Mutations in a minibinder for a BPSL0761 family protein

The target is a BPSL0761 family protein from an unclassified Hydrogenophaga.

Target sequence, possibly a single domain of the protein: MTTPAERTRALRVASELLQDLVLRQDVPADLRVRAQRVLHHYPEEWQLRMMAEDWQRLGISTFGLEPEPGRPDPLDQLLTLKLRQG

Starting sequence of the 91-residue minibinder: SKLSREELEKEIKEAFREFREAFKEFKDFTKEHNLDYSDIEHAARQRLMYREYKSKYLSSYSEDELEKILNYFRGLNKRFNEFFDNLKANV

Co-folded model of the target and the binder:
Amino acid sequence: MTTPAERTRALRVASELLQDLVLRQDVPADLRVRAQRVLHHYPEEWQLRMMAEDWQRLGISTFGLEPEPGRPDPLDQLLTLKLRQG
Amino acid sequence: SKLSREELEKEIKEAFREFREAFKEFKDFTKEHNLDYSDIEHAARQRLMYREYKSKYLSSYSEDELEKILNYFRGLNKRFNEFFDNLKANV
């Protein structure tokens, strides 16, 4: 059974799969184009996080979204990386 | 919580304003010095849009939720400001 948090993770990971398809030369061109078209409209991880938080607050949990426990904030993660490089 | 609802909402909006101003200064600084931080800029812009949305609907949150929102806004502001101060010191 898929929980709302697992659903959010699946949506996030699906975009990563599509990005891999776009970049790999061993993927047929028509599939790469289709993946690129989907990605053009696909929410970024931060937008997915906003959607999941809003769904959680609405109390629609049966088929909704919830934030992923333990998933780090993308901005905070980037700031940490940049301070180490810098 | 020690802060009233009115005080919490005020502090959240102030934290948002502070971040917006810091981000503007950061963008001006990176442009002036020809620095490429487009990944930080992208992530920060998405965070600004999210914070603006939350700031418009603060009345829909409980006081406990407002305290968590305030702490989260302030924590990330502090991290961003530390990063930016470090960047300025090294340019």

Every structure and every effect on binding described here is predicted by computation, and none has been measured.

The first mutant is compared with the starting design, which serves as the reference until a mutant improves on it. It combines Y53F and R79L. Binder Tyr53, in helix 2, only grazes target Asp54, while binder Arg79, in helix 3, makes a salt bridge with target Asp76 and a hydrogen bond to target Thr80. The mutant is predicted to bind worse, and it has no reliable placement on the target. Leucine can make neither polar contact of the arginine, which is a plausible cause, although the loss of the tyrosine hydroxyl may also contribute.

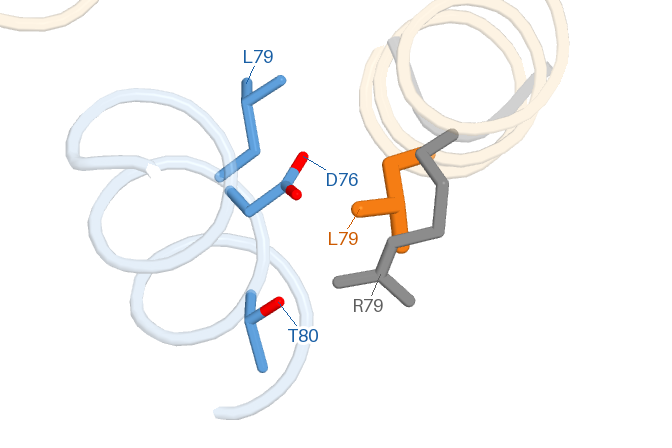
R79L beside target Asp76, Leu79 and Thr80, with the old side chain in gray, the new one in orange and target residues in blue. The close-ups each come from a single predicted structure, whose polar contacts are dashed; a bond that most other predictions lack is treated as absent in the text.

The mutation R79K replaces the same arginine, the partner of target Asp76 and Thr80, with lysine. This mutant is a better predicted binder and becomes the reference. Lys79 keeps both polar contacts and also packs against target Asp76, Leu79 and Leu83. Nearby, binder Glu82 takes over from Asn86 in packing against target Leu83. Lysine probably suits this site because its amino group satisfies the polar partners while its methylene chain lies against the leucines.

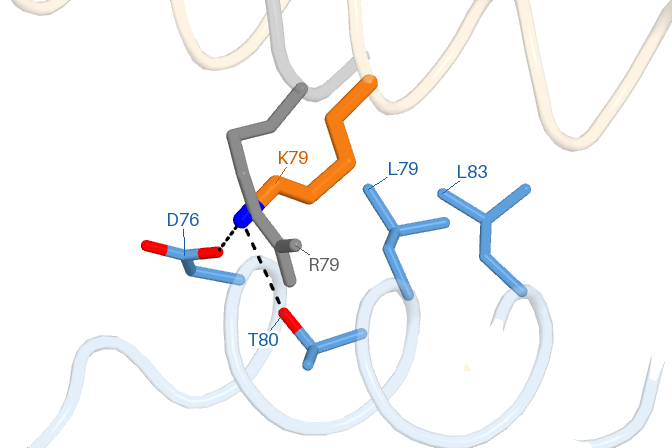
R79K with target Asp76, Leu79, Thr80 and Leu83.

Q46F and N86F are made together. Binder Gln46, in helix 2, hydrogen bonds to target Glu44 and rests against target Trp46, whereas binder Asn86, in helix 3, now has only a marginal contact with target Leu83. The result is a far poorer predicted binder with no dependable bound structure. Phenylalanine at 46 cannot make the hydrogen bond and would put a nonpolar ring beside a carboxylate. That makes it the likelier culprit, but neither mutation is tested alone.

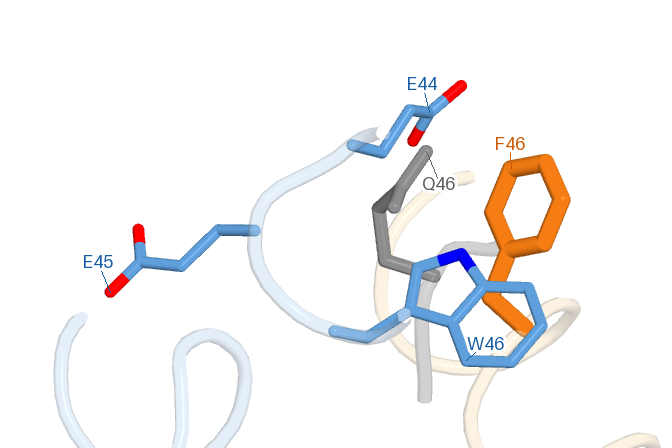
Q46F with target Glu44, Glu45 and Trp46.

K54Y changes a helix 2 lysine that lies against target Met50 and forms a salt bridge with target Glu53. The mutant is predicted to bind far worse, and its position on the target becomes uncertain. Here the loss belongs to a single mutation. The site appears to need what lysine offers, a flexible nonpolar stem for the methionine and a positive tip for the glutamate, and a rigid, neutral ring is a poor substitute.

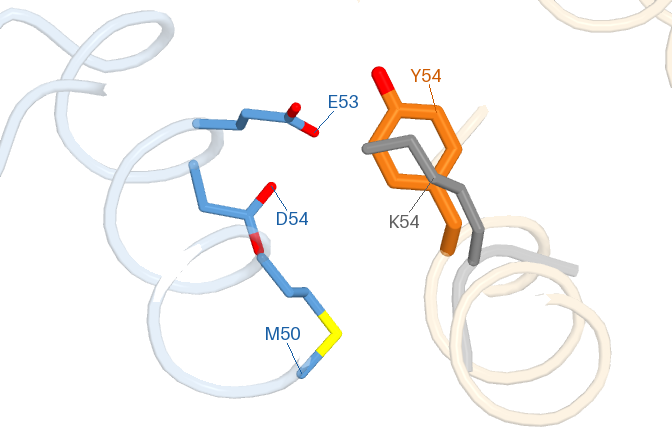
K54Y with target Met50, Glu53 and Asp54.

F83G removes a helix 3 side chain that sits against target Leu79, Lys82 and Leu83. Predicted binding is far worse, with no well-defined complex. Glycine leaves nothing to cover the two leucines and the stem of the lysine, and it also tends to destabilize helices. Either effect, or both, could account for the loss.

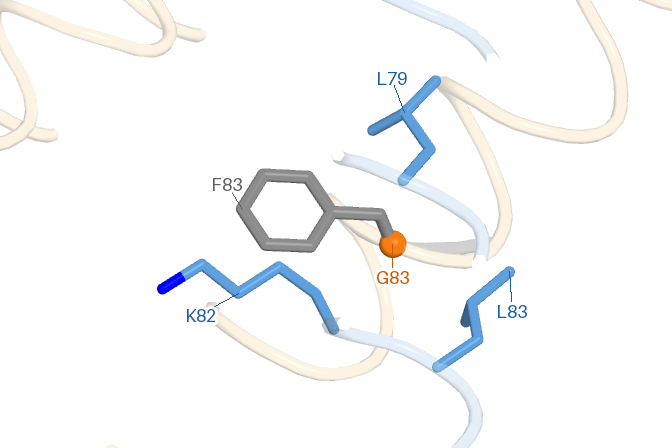
F83G, overlaid on the pose of the reference, with target Leu79, Lys82 and Leu83.

Another mutant pairs A44V with K54T, both in helix 2. Binder Ala44 touches target Leu75, and binder Lys54 contacts target Met50 and Glu53. This is a much poorer predicted binder, for which no trustworthy arrangement of the two chains emerges. Threonine is short and uncharged, so the result agrees with K54Y in suggesting that the salt bridge matters. Valine might also crowd target Leu75, and both new residues are beta-branched, which helices disfavor.

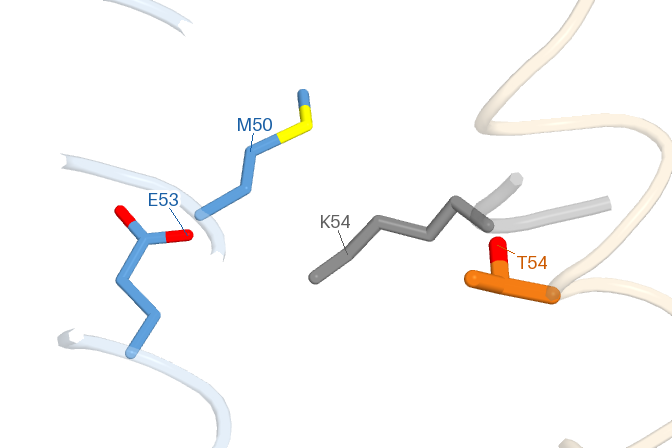
K54T with target Met50 and Glu53.

Y50E alters a helix 2 tyrosine that packs against target Arg49, Met50 and Glu53 and hydrogen bonds to that glutamate. The mutant is predicted to bind about as well as the reference, which stays in place. Binder Glu50 lies against target Trp46 and Met50, with its charge close to the like charge of target Glu53. Despite its many contacts, the tyrosine ring seems dispensable, perhaps because another side chain can supply enough of the packing.

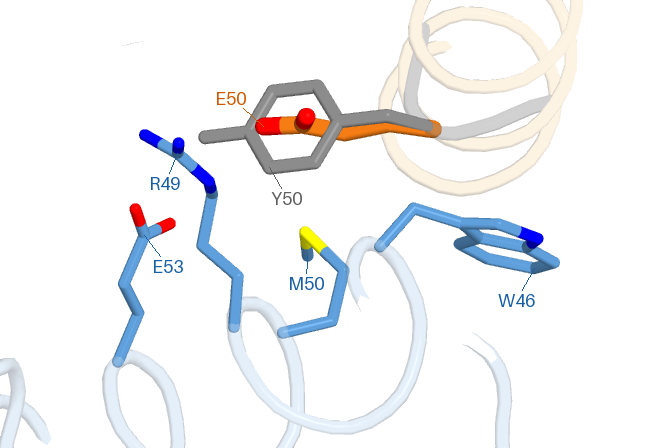
Y50E with target Trp46, Arg49, Met50 and Glu53.

Y50E is next combined with L76K. Along with the tyrosine beside target Arg49, Met50 and Glu53, this replaces a helix 3 leucine that touches target Leu75 and Asp76. Predicted binding is essentially unchanged, and neither mutation is kept. Binder Glu50 now forms a salt bridge with target Arg49, and binder Lys76 and Arg47 each form one with target Asp76. However, binder Lys79 loses its own bridge to that aspartate, and binder positions 19 and 76 no longer pack against target Leu75. The gains and losses may roughly cancel.

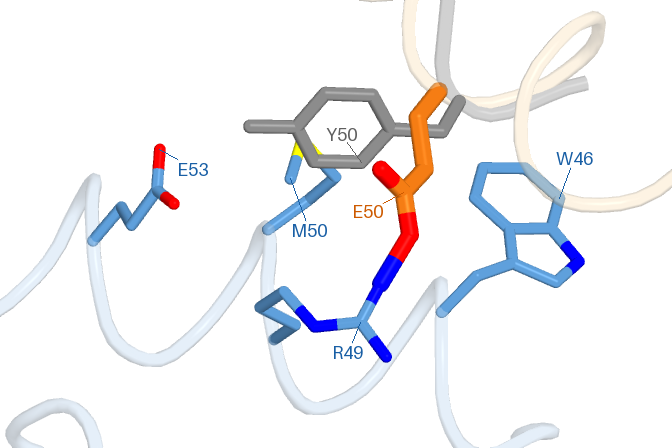
Y50E in the double mutant, with target Trp46, Arg49, Met50 and Glu53.

Y50H puts a smaller ring in place of the same tyrosine, the hydrogen bond partner of target Glu53. The mutant is neither a better nor a poorer predicted binder, so tyrosine remains. Binder His50 preserves the hydrogen bond and rests on target Trp46 and Met50. Since glutamate does about as well without that bond, the bond probably contributes little.

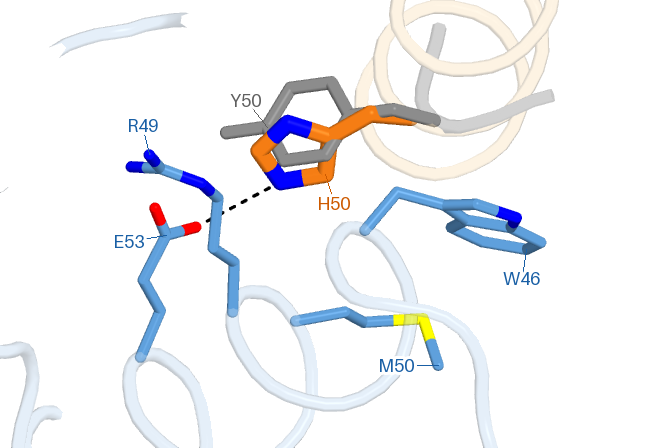
Y50H with target Trp46, Arg49, Met50 and Glu53.

M49W and L76Y introduce an aromatic residue into each of helices 2 and 3. In the reference, binder Met49 contacts target Trp46, and binder Leu76 contacts target Leu75 and Asp76. The pair is predicted to bind much worse and cannot be placed on the target with confidence. One or both rings may be too bulky for the space. The earlier tolerance of a flexible lysine at 76 is compatible with this idea, but does not show which mutation is responsible.

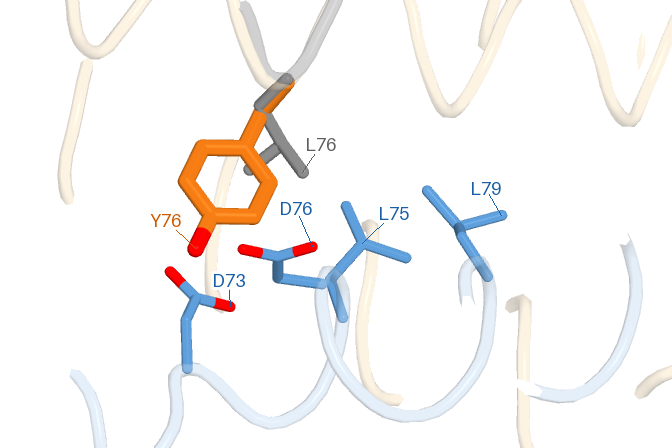
L76Y, overlaid on the pose of the reference, with target Asp73, Leu75, Asp76 and Leu79.

R51M in helix 2 and D64E in helix 3 change two binder residues that have no consistent contact with the target. The mutant is predicted to bind better, and both mutations join R79K in the reference. Neither new side chain settles against the target, and the only added contact is packing between binder Tyr72 and target Asp73. The contacts do not explain the gain. An indirect effect is conceivable, since glutamate favors helices more than aspartate does, but the credit cannot be assigned to either mutation.

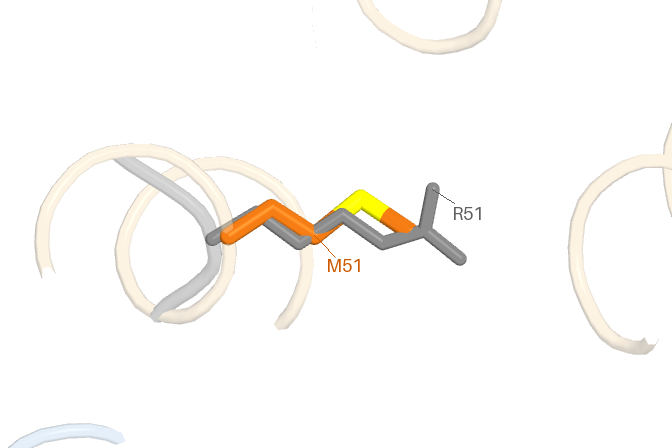
R51M, with no target residue near enough to be drawn.

Y50R returns to the tyrosine that lies against target Arg49, Met50 and Glu53. It gives a comparable predicted binder and is not carried forward. Binder Arg50 packs against target Trp46, Arg49 and Met50 and forms salt bridges with target Glu45 and Asp73, while sitting near the positive charge of target Arg49. Binder Arg47 gives up those same charge interactions. One arginine seems simply to take over from the other, with little net effect.

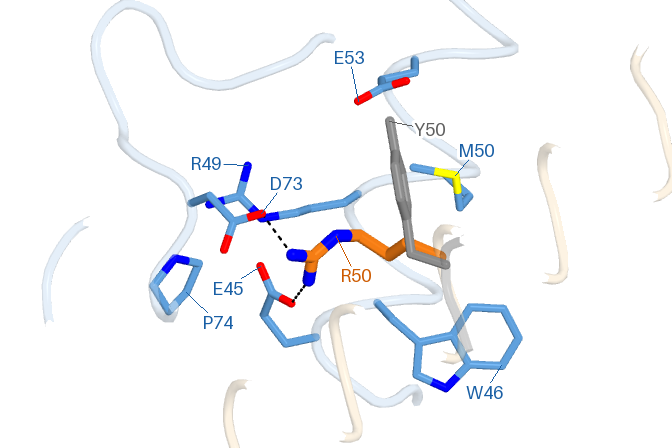
Y50R with target Glu45, Trp46, Arg49, Met50, Glu53 and Asp73.

R47E reverses a charge in helix 2. Binder Arg47 bridges to target Glu45 and Asp73 and touches target Leu75, and it also lies close to target Arg49. The mutant is a better predicted binder and becomes the reference. Binder Glu47 keeps the leucine contact and forms a salt bridge with target Arg49, which also gains a hydrogen bond from binder Tyr72. Binder Ala43 adds packing against target Pro74. Engaging the target arginine from this position apparently outweighs both the lost bridges and the nearness of target Asp73. Geometry probably matters, because a bridge to the same arginine from binder position 50 brought no net gain in the mutant with Y50E and L76K.

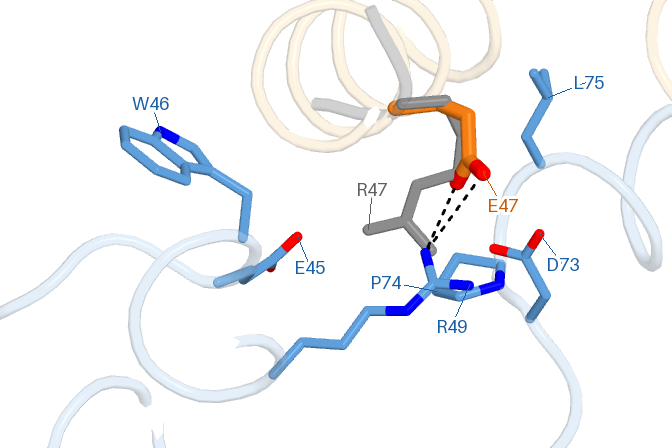
R47E with target Glu45, Trp46, Arg49, Asp73, Pro74 and Leu75.

E82F replaces a helix 3 glutamate that leans on target Leu83. Predicted binding stays about the same, and the reference keeps its glutamate. Binder Phe82 touches the same leucine, while binder Lys79 loses contact with it and several other contacts shift. The ring may merely redistribute packing around a leucine that is already covered.

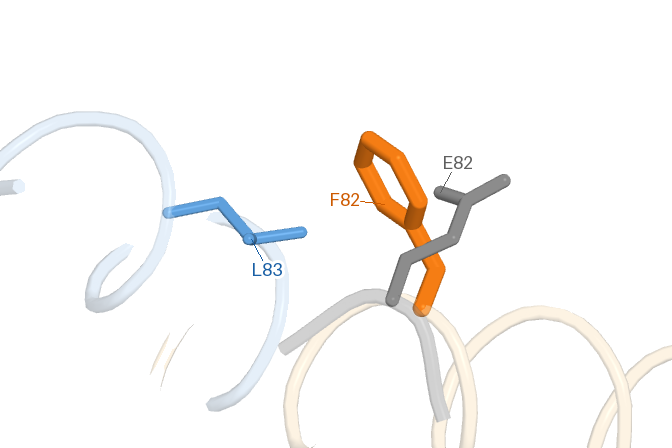
E82F with target Leu83.

D39E lengthens a helix 2 side chain that rests against target Leu78. The mutant is predicted to bind much as the reference does and is not retained. Binder Glu39 has the same charge and meets the same leucine, so the extra methylene group appears to offer little.

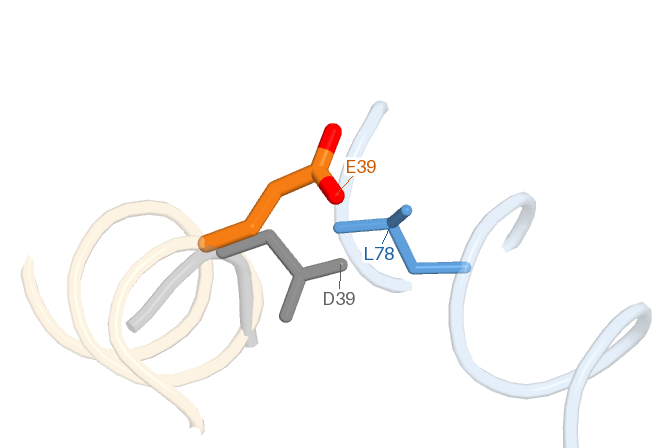
D39E with target Leu78.

F80Y adds a hydroxyl group to a helix 3 ring that contacts target Leu79. There is no appreciable change in predicted binding, and phenylalanine stays. Binder Tyr80 packs against the same leucine and makes no hydrogen bond to the target, which suggests that the ring is the useful part of either residue.

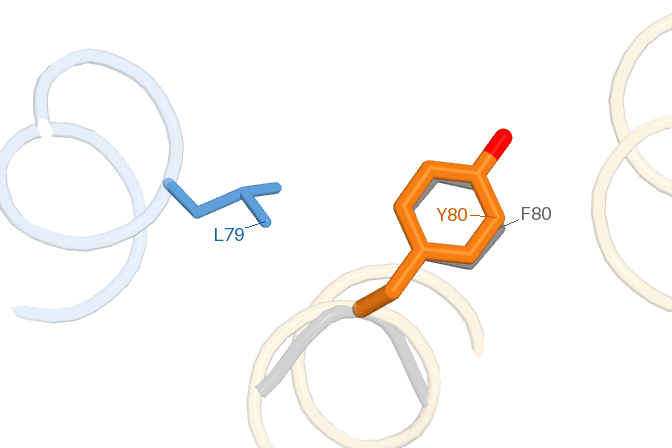
F80Y with target Leu79.

The best design of the series carries R47E, R51M, D64E and R79K. It is a far better predicted binder than the starting design, and its interface is modelled with confidence.

Its sequence is: SKLSREELEKEIKEAFREFREAFKEFKDFTKEHNLDYSDIEHAARQELMYMEYKSKYLSSYSEEELEKILNYFRGLNKKFNEFFDNLKANV

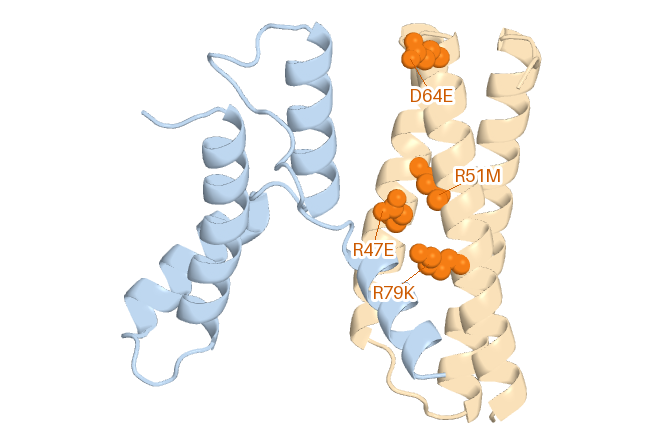
The final complex, with the target in pale blue, the binder in pale orange and the side chains that differ from the start as orange spheres.

The predictions favor a binder whose helices 2 and 3 cover the target's nonpolar side chains and match the charges around them. Target Leu75 is met by binder Phe19, Ala43, Ala44, Glu47 and Leu76. Target Leu79 and Leu83 call for a substantial nonpolar residue at binder position 83, supported by a ring at 80, where phenylalanine and tyrosine serve about equally. The favored charged residues are lysine at 79 for target Asp76 and Thr80, lysine at 54 for target Glu53 and Met50, and glutamate at 47 for target Arg49. Binder Gln46 hydrogen bonds to target Glu44 and the adjacent backbone and is probably worth keeping. Binder Ser60, Tyr61 and Glu65 engage target Arg57, though no mutant tests them. Away from the interface, binder Met51 and Glu64 are favored as a pair.

Binder positions 39, 50 and 82 accept the replacements tried with little predicted effect. The predictions argue against stripping the side chain from binder position 83 or putting a neutral residue at 54. Less directly, because the evidence comes from double mutants, they also disfavor leucine at 79 and large aromatic residues at 46 and 86 or at 49 and 76.